Designing a minibinder against an HNH nuclease domain-containing protein

The surface that the binder covers is a largely helical patch, rich in aromatic and aliphatic side chains and bordered by charged ones, on an HNH nuclease domain-containing protein from Anaeromicropila herbilytica. All structures and outcomes described here are computed predictions, not experimental measurements.

Target sequence: MDTITLRNDLSVYRKILFNEFEEHTCFYCGKELDHGDIHVDHFIPWSFIKDDNLWNLVLSCPKCNLKKSDRLTPDLFVDNLIERNHMIIEKSAELISPSYQEKKLRLIYYWAKCNGYHDIWTPERKVHTLEKVQ

Starting binder, 80 residues: NEEELEEIVESVEEISKPLLEVMDDDDFEDDDLTPEFAKIIKEIKKIVNSSDGENSGEKYALLSIFMAKLNDAIISWVKE

Modelled complex:
Amino acid sequence: MDTITLRNDLSVYRKILFNEFEEHTCFYCGKELDHGDIHVDHFIPWSFIKDDNLWNLVLSCPKCNLKKSDRLTPDLFVDNLIERNHMIIEKSAELISPSYQEKKLRLIYYWAKCNGYHDIWTPERKVHTLEKVQ
Amino acid sequence: NEEELEEIVESVEEISKPLLEVMDDDDFEDDDLTPEFAKIIKEIKKIVNSSDGENSGEKYALLSIFMAKLNDAIISWVKE
């Protein structure tokens, strides 16, 4: 039986992102991800960008994935994603499309806000606090 | 409907800011965007600045069409 409409199978991307990093935490809340608790989320919602690109995909816990839904996050998560993509490019440049640019990610985030994606979802702020420990 | 027209005008103004930042200023002329993108912005600005004063409903309909085209062009550019 076909499940309803799996437009794209994201499991390949989950494996890639899981293998790219030794620590596996939710991109949004920083919770450690356990076996079976790993979701792939479109940072810029699929409803807007309508494509599956690794530079736009993150690992998240089920709670954050469900709560974010088709919403955007605060601006600081754009910076976090840019840094995440830089780490992938340094280690495994072939995994990120050569057409990816930091400027394009900043633009599409801003453009989504201009096109009705005003509802900003703020995660519980654990990720930002962890990054500032240094 | 005038509220939707105002929203479209505000969207055009907001587009200008990030486009300037992405282009890094002087290396981007109209033809450094995709040609379709630059053409669509030119048409939108023409409609916004027209002094037709008469058919706000027709102006709104045209702006809505070109805003949808602009959205498609921007998304295409981001992907390529």

The binder initially engages through two helices. In helix 1, I15, P18 and V22 rest on target W111, Y110 and L107, respectively. In helix 3, L70, N71 and I74 gather around target W111, while I75, W77, V78 and K79 cover target F48, I49, D51, W55, K104, L107 and I108. Each step mutates the parent sequence, meaning the best binder so far, and is judged against it.

Step 1. For binding to the target, the combination of L70E, N71L and K79E is predicted to be detrimental. In the parent sequence, L70 and N71 lie against target W111, with N71 hydrogen-bonded to it, while K79 touches target I49 and D51. The variant has no reliable pose. A charge beside the tryptophan, a lost hydrogen bond and repulsion from D51 are all plausible causes, and this step cannot separate them.

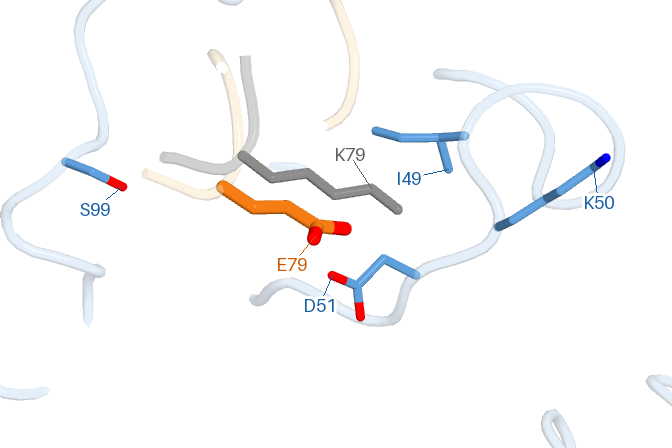
K79E is shown near target I49, K50, D51 and S99, with the old side chain gray, the new one orange and target residues blue. Only one of the repeated predictions is pictured each time, with dashes for its possible hydrogen bonds; only those that persist from model to model count as bonds in the text.

Step 2. When it comes to M67L, predicted binding stays about where it was. M67, in helix 3, only grazes target W111, and leucine makes no persistent contact. So marginal a contact apparently contributes little, and the parent sequence is retained.

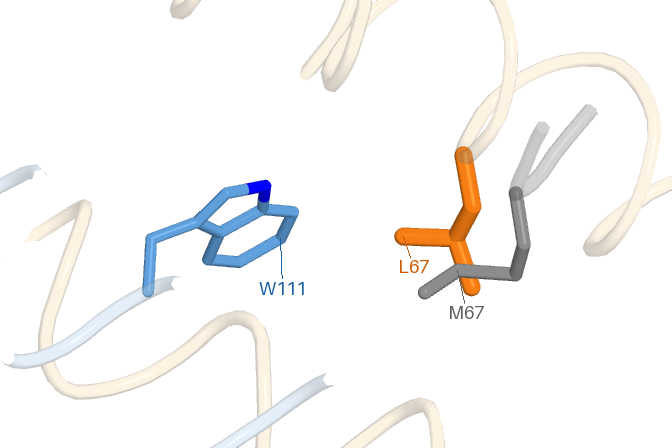
M67L is shown beside target W111.

Step 3. Against the target, I75K, V78D and K79S together make for a worse predicted binder. These helix 3 positions ordinarily supply I75 against target F48, V78 against target W55 and I108, and a hydrogen bond from K79 to the backbone of target I49. The variant cannot be placed with confidence. Burying charges on a hydrophobic surface is probably costly, although no single mutation can be blamed.

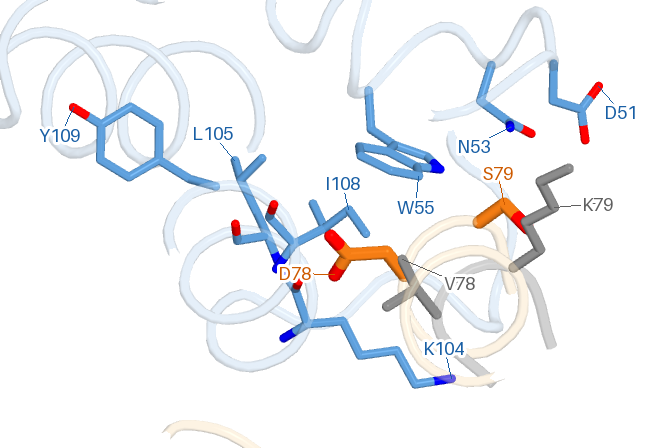
V78D and K79S, laid onto the earlier pose, are shown near target D51, W55, K104 and I108.

Step 4. With N71T swapped in, the binder is expected to bind much like the parent sequence. N71 both rests on target W111 and hydrogen-bonds to it. Threonine is also small and polar and might serve similarly, but the variant's pose is too uncertain to confirm this. The mutation is not adopted here.

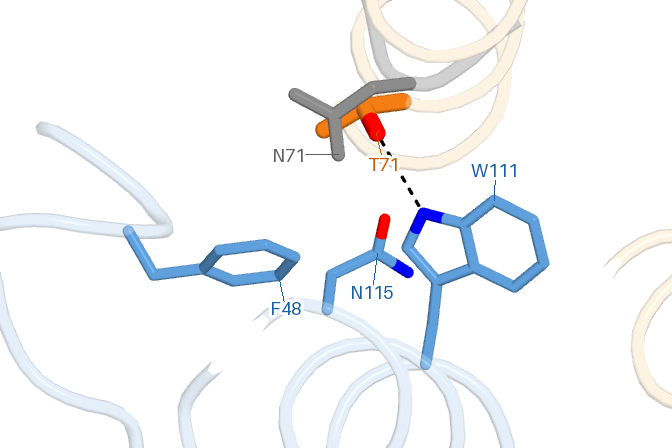
N71T is shown with target F48, W111 and N115.

Step 5. The mutation is K79E alone, and predicted affinity for the target worsens. The lysine, at the end of helix 3, bonds to the backbone of target I49 and lies against target D51; with glutamate, no dependable pose emerges. Glutamate cannot donate that hydrogen bond and would bring like charges together. This mutation could thus account for the loss in step 1, though it does not clear the other two.

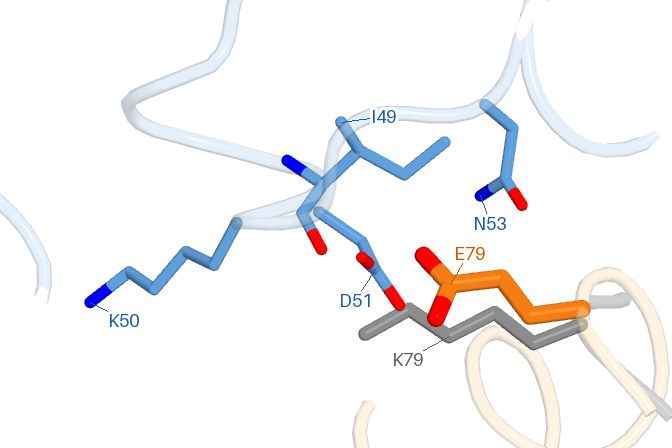
K79E is shown with target I49, K50, D51 and N53.

Step 6. For the I15N variant, predicted binding deteriorates. I15 extends from helix 1 onto target W111, whereas the asparagine variant finds no convincing placement. A polar amide is probably a poor substitute for hydrocarbon against the indole ring, and the starting design remains the parent sequence.

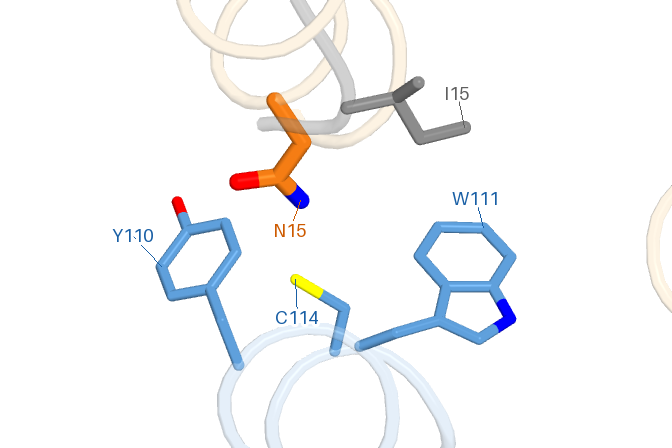
I15N, laid onto the earlier pose, is shown near target Y110, W111 and C114.

Step 7. For binding to the target, D30L is predicted to be strongly beneficial. D30 lies in a binder loop with no lasting target contact, whereas leucine reaches target L107. The pose also shifts: P18 leaves target Y110 for W111, C114 and N115, and I15 loses W111. Replacing a carboxylate with a hydrophobic group plausibly suits L107, but the gain may owe as much to the rearrangement. This variant becomes the parent sequence.

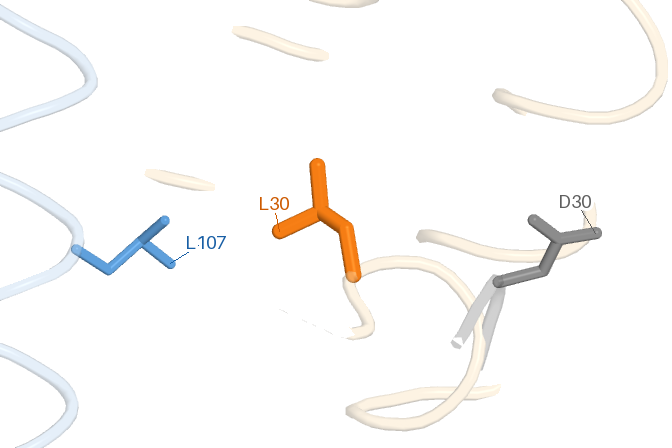
D30L is shown beside target L107, with the old binder laid onto the new pose.

Step 8. When it comes to P18M, N71T and E80T together, predicted binding gets better. The pose shifts again, and M18 lies on target L107 and Y110 instead of proline's partners W111, C114 and N115. T71 keeps the hydrogen bond to target W111 and adds packing against it and F48. At the binder's terminus, E80 had a backbone hydrogen bond to target S99, while T80 merely brushes S99 and K104.

Elsewhere in helix 1, S11 gains target C114, E14 gains Y110 and I15 gains L107, while E21 and V22 give up contacts. Methionine may offer both a more regular helix and a longer nonpolar reach, but the credit cannot be apportioned, and N71T alone was about neutral in an earlier background. All three mutations are carried forward.

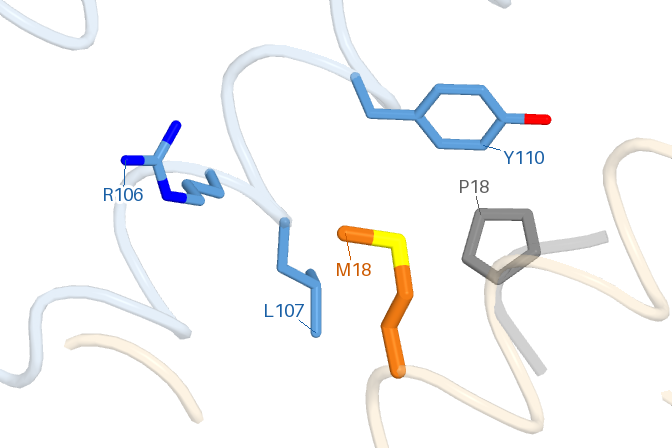
P18M is shown with target R106, L107 and Y110, with the old binder laid onto the new pose.

Step 9. Against the target, S11E makes for a far worse predicted binder. The small serine in helix 1 sits against target C114, and with glutamate the complex has no trustworthy pose. The likely inference is that this close approach leaves little room for a larger, charged group.

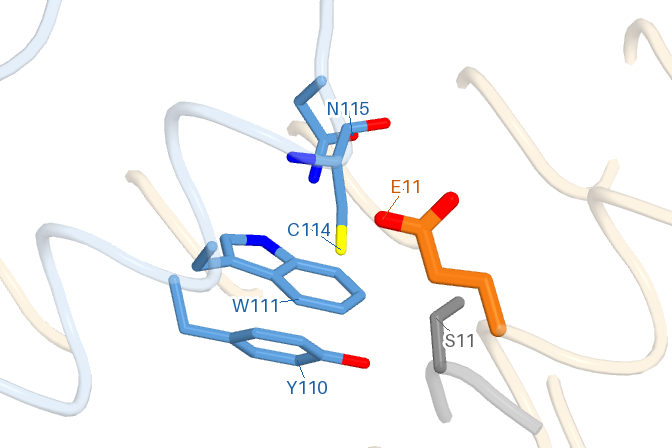
S11E, laid onto the earlier pose, is shown near target Y110, W111, C114 and N115.

Step 10. With I74Y swapped in, the binder ends up much weaker in the prediction. I74, in helix 3, presses on target W111, and the tyrosine variant yields no settled pose. The site seems to depend on the shape of isoleucine, which a bulky ring with a hydroxyl group would not reproduce.

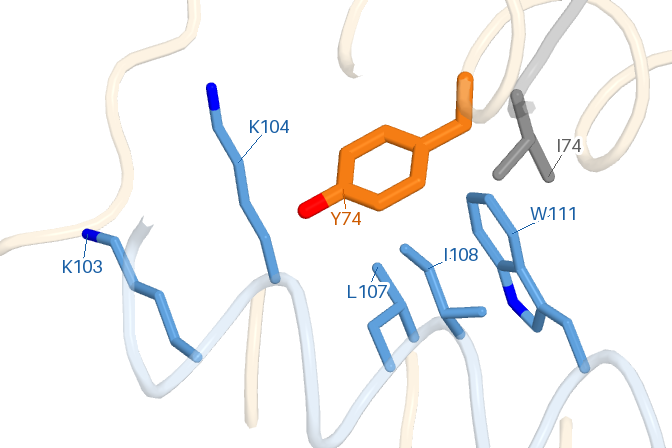
I74Y is shown with target K104, L107, I108 and W111.

Step 11. The mutation is I15F, and computed affinity worsens sharply. Phenylalanine keeps the isoleucine's contacts with target L107 and W111 and adds Y110. Binder V22 also gains target L107, and W77 gains a backbone hydrogen bond to target K104. These contacts do not explain the loss. Taken with I15N, the result suggests that position 15 needs an aliphatic fit as well as hydrophobicity.

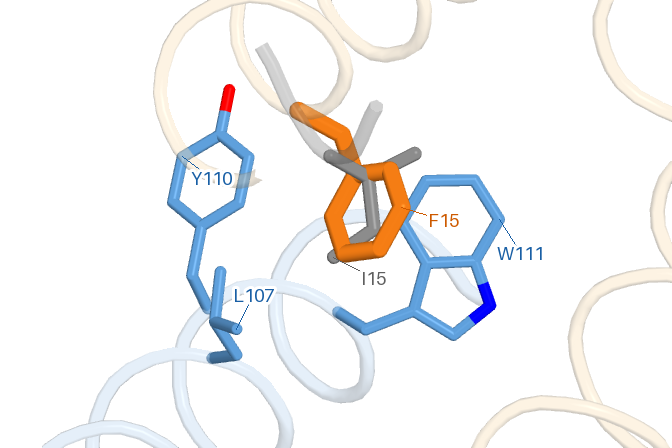
I15F is shown with target L107, Y110 and W111.

Step 12. For the E21W variant, predicted binding improves. E21, in helix 1, forms a salt bridge with target K103. Tryptophan gives this up but lies against both K103 and R106, and binder V78 gains a backbone hydrogen bond to target K104. A broad indole can cover the aliphatic stems of basic residues and interact with their charges, which may outweigh an exposed ion pair. E21W joins the parent sequence.

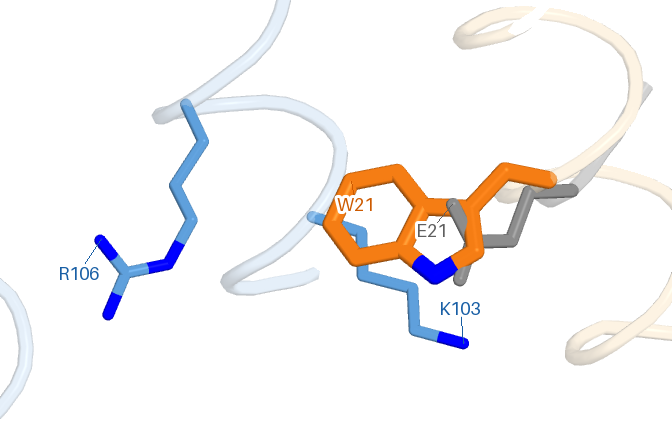
E21W is shown with target K103 and R106.

Step 13. For binding to the target, I74P is predicted to be severely detrimental. The isoleucine's contact with target W111 gives way to a complex with no clear pose. Proline offers less nonpolar reach and probably distorts helix 3. As with tyrosine, a change of shape here appears poorly tolerated.

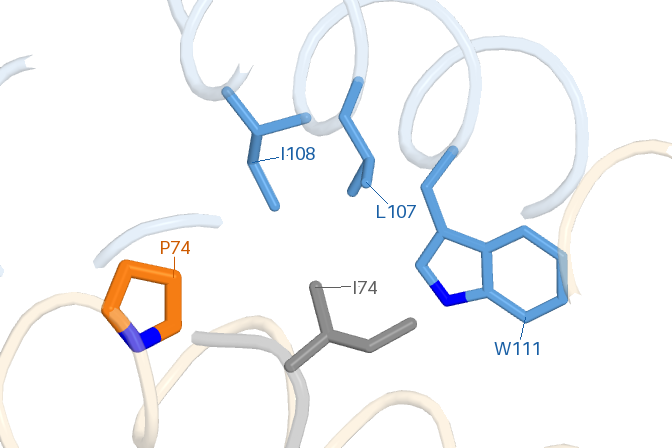
I74P, laid onto the earlier pose, is shown near target L107, I108 and W111.

Step 14. When it comes to S11D, I15A and S56Y together, predicted binding gets much worse. D11 only skims target C114 and H118, where serine rested on C114. A15 retains target W111 but loses the isoleucine's contacts with L107 and Y110. Position 56, in helix 3, has no stable target contact with either residue. Other contacts rearrange, with binder I75 losing target I49 and V78 losing its bond to target K104. The changes at 11 and 15 are the likelier causes, given the earlier steps, but neither is isolated.

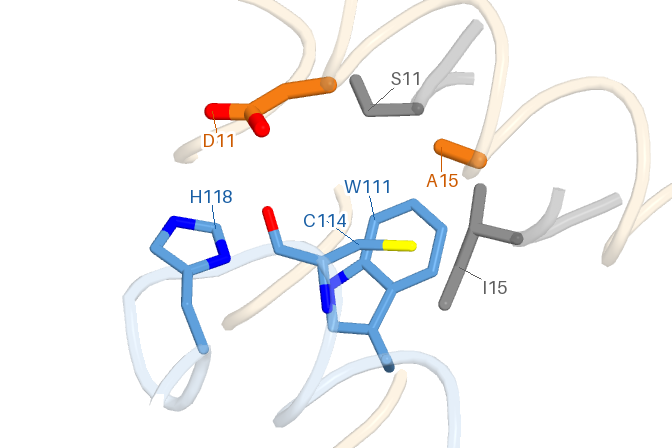
I15A and S11D are shown with target W111, C114 and H118, with the old binder laid onto the new pose.

Step 15. Against the target, K17H makes for an essentially unchanged predicted binder. Neither side chain at this helix 1 position engages the target consistently, which probably explains the indifference. Binder V78 loses its contact with target I108 at no evident cost, and the parent sequence stands.

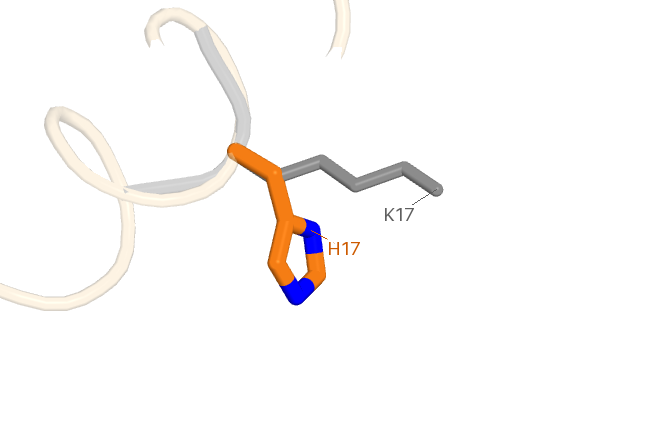
K17H is shown with no target residue close enough to be drawn.

Step 16. With S11D, V12A and V78A swapped in, the binder is expected to be far weaker. In the parent sequence, S11 meets target C114, V12 scarcely reaches target W111, and V78 covers target W55 and I108. The variant lacks a credible pose. An acid at 11 and reduced hydrophobic bulk at 78 are both reasonable suspects, but their effects are confounded.

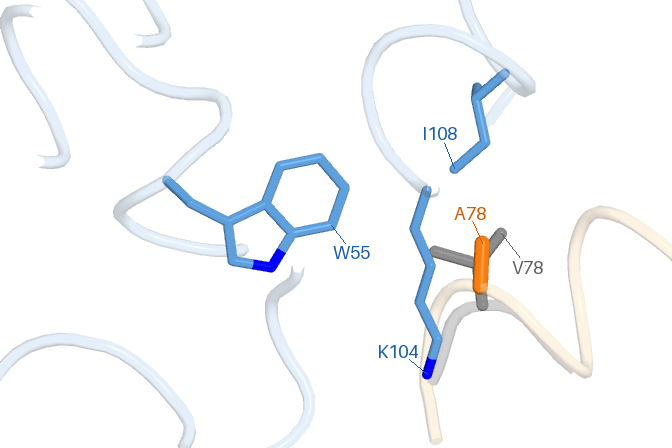
V78A is shown with target W55, K104 and I108.

The best design overall is that of step 12, carrying P18M, E21W, D30L, N71T and E80T. It has a confidently modelled interface and is predicted to bind far better than the starting design.

Final sequence: NEEELEEIVESVEEISKMLLWVMDDDDFELDDLTPEFAKIIKEIKKIVNSSDGENSGEKYALLSIFMAKLTDAIISWVKT

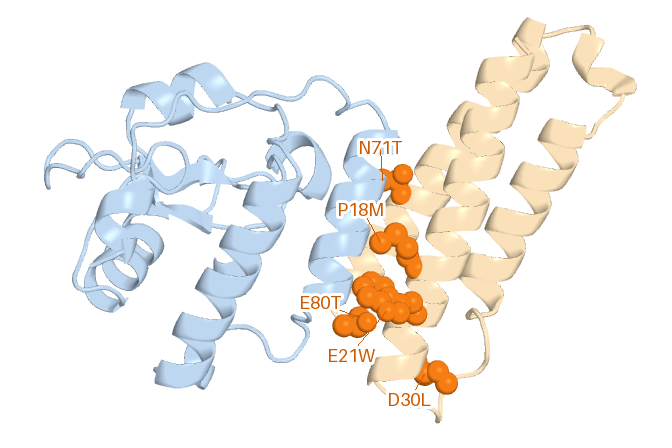
The whole final complex is shown with the target pale blue, the binder pale orange and side chains that differ from the start as orange spheres.

The predictions favor a binder that encloses target W111 and covers neighboring L107 and Y110 with well-fitted, mostly aliphatic side chains. Isoleucine is preferred at binder positions 15 and 74, supported by M18, L19, L70 and W77, while T71 supplies a hydrogen bond to W111. I75 and V78 extend the nonpolar cover over target F48, I49, W55 and I108, though they are tested only in combinations. Leucine at 30 brings a large predicted gain, yet it is not among the final contacts, so its role may be indirect.

At the margins, the predictions favor a small neutral residue at binder position 11 against target C114, tryptophan at 21 against target K103 and R106, and lysine at 79, which forms a salt bridge with target D51 in the final model. They disfavor acids at 11 and 79, aromatic rings at 15 and 74, a polar amide at 15 and proline at 74.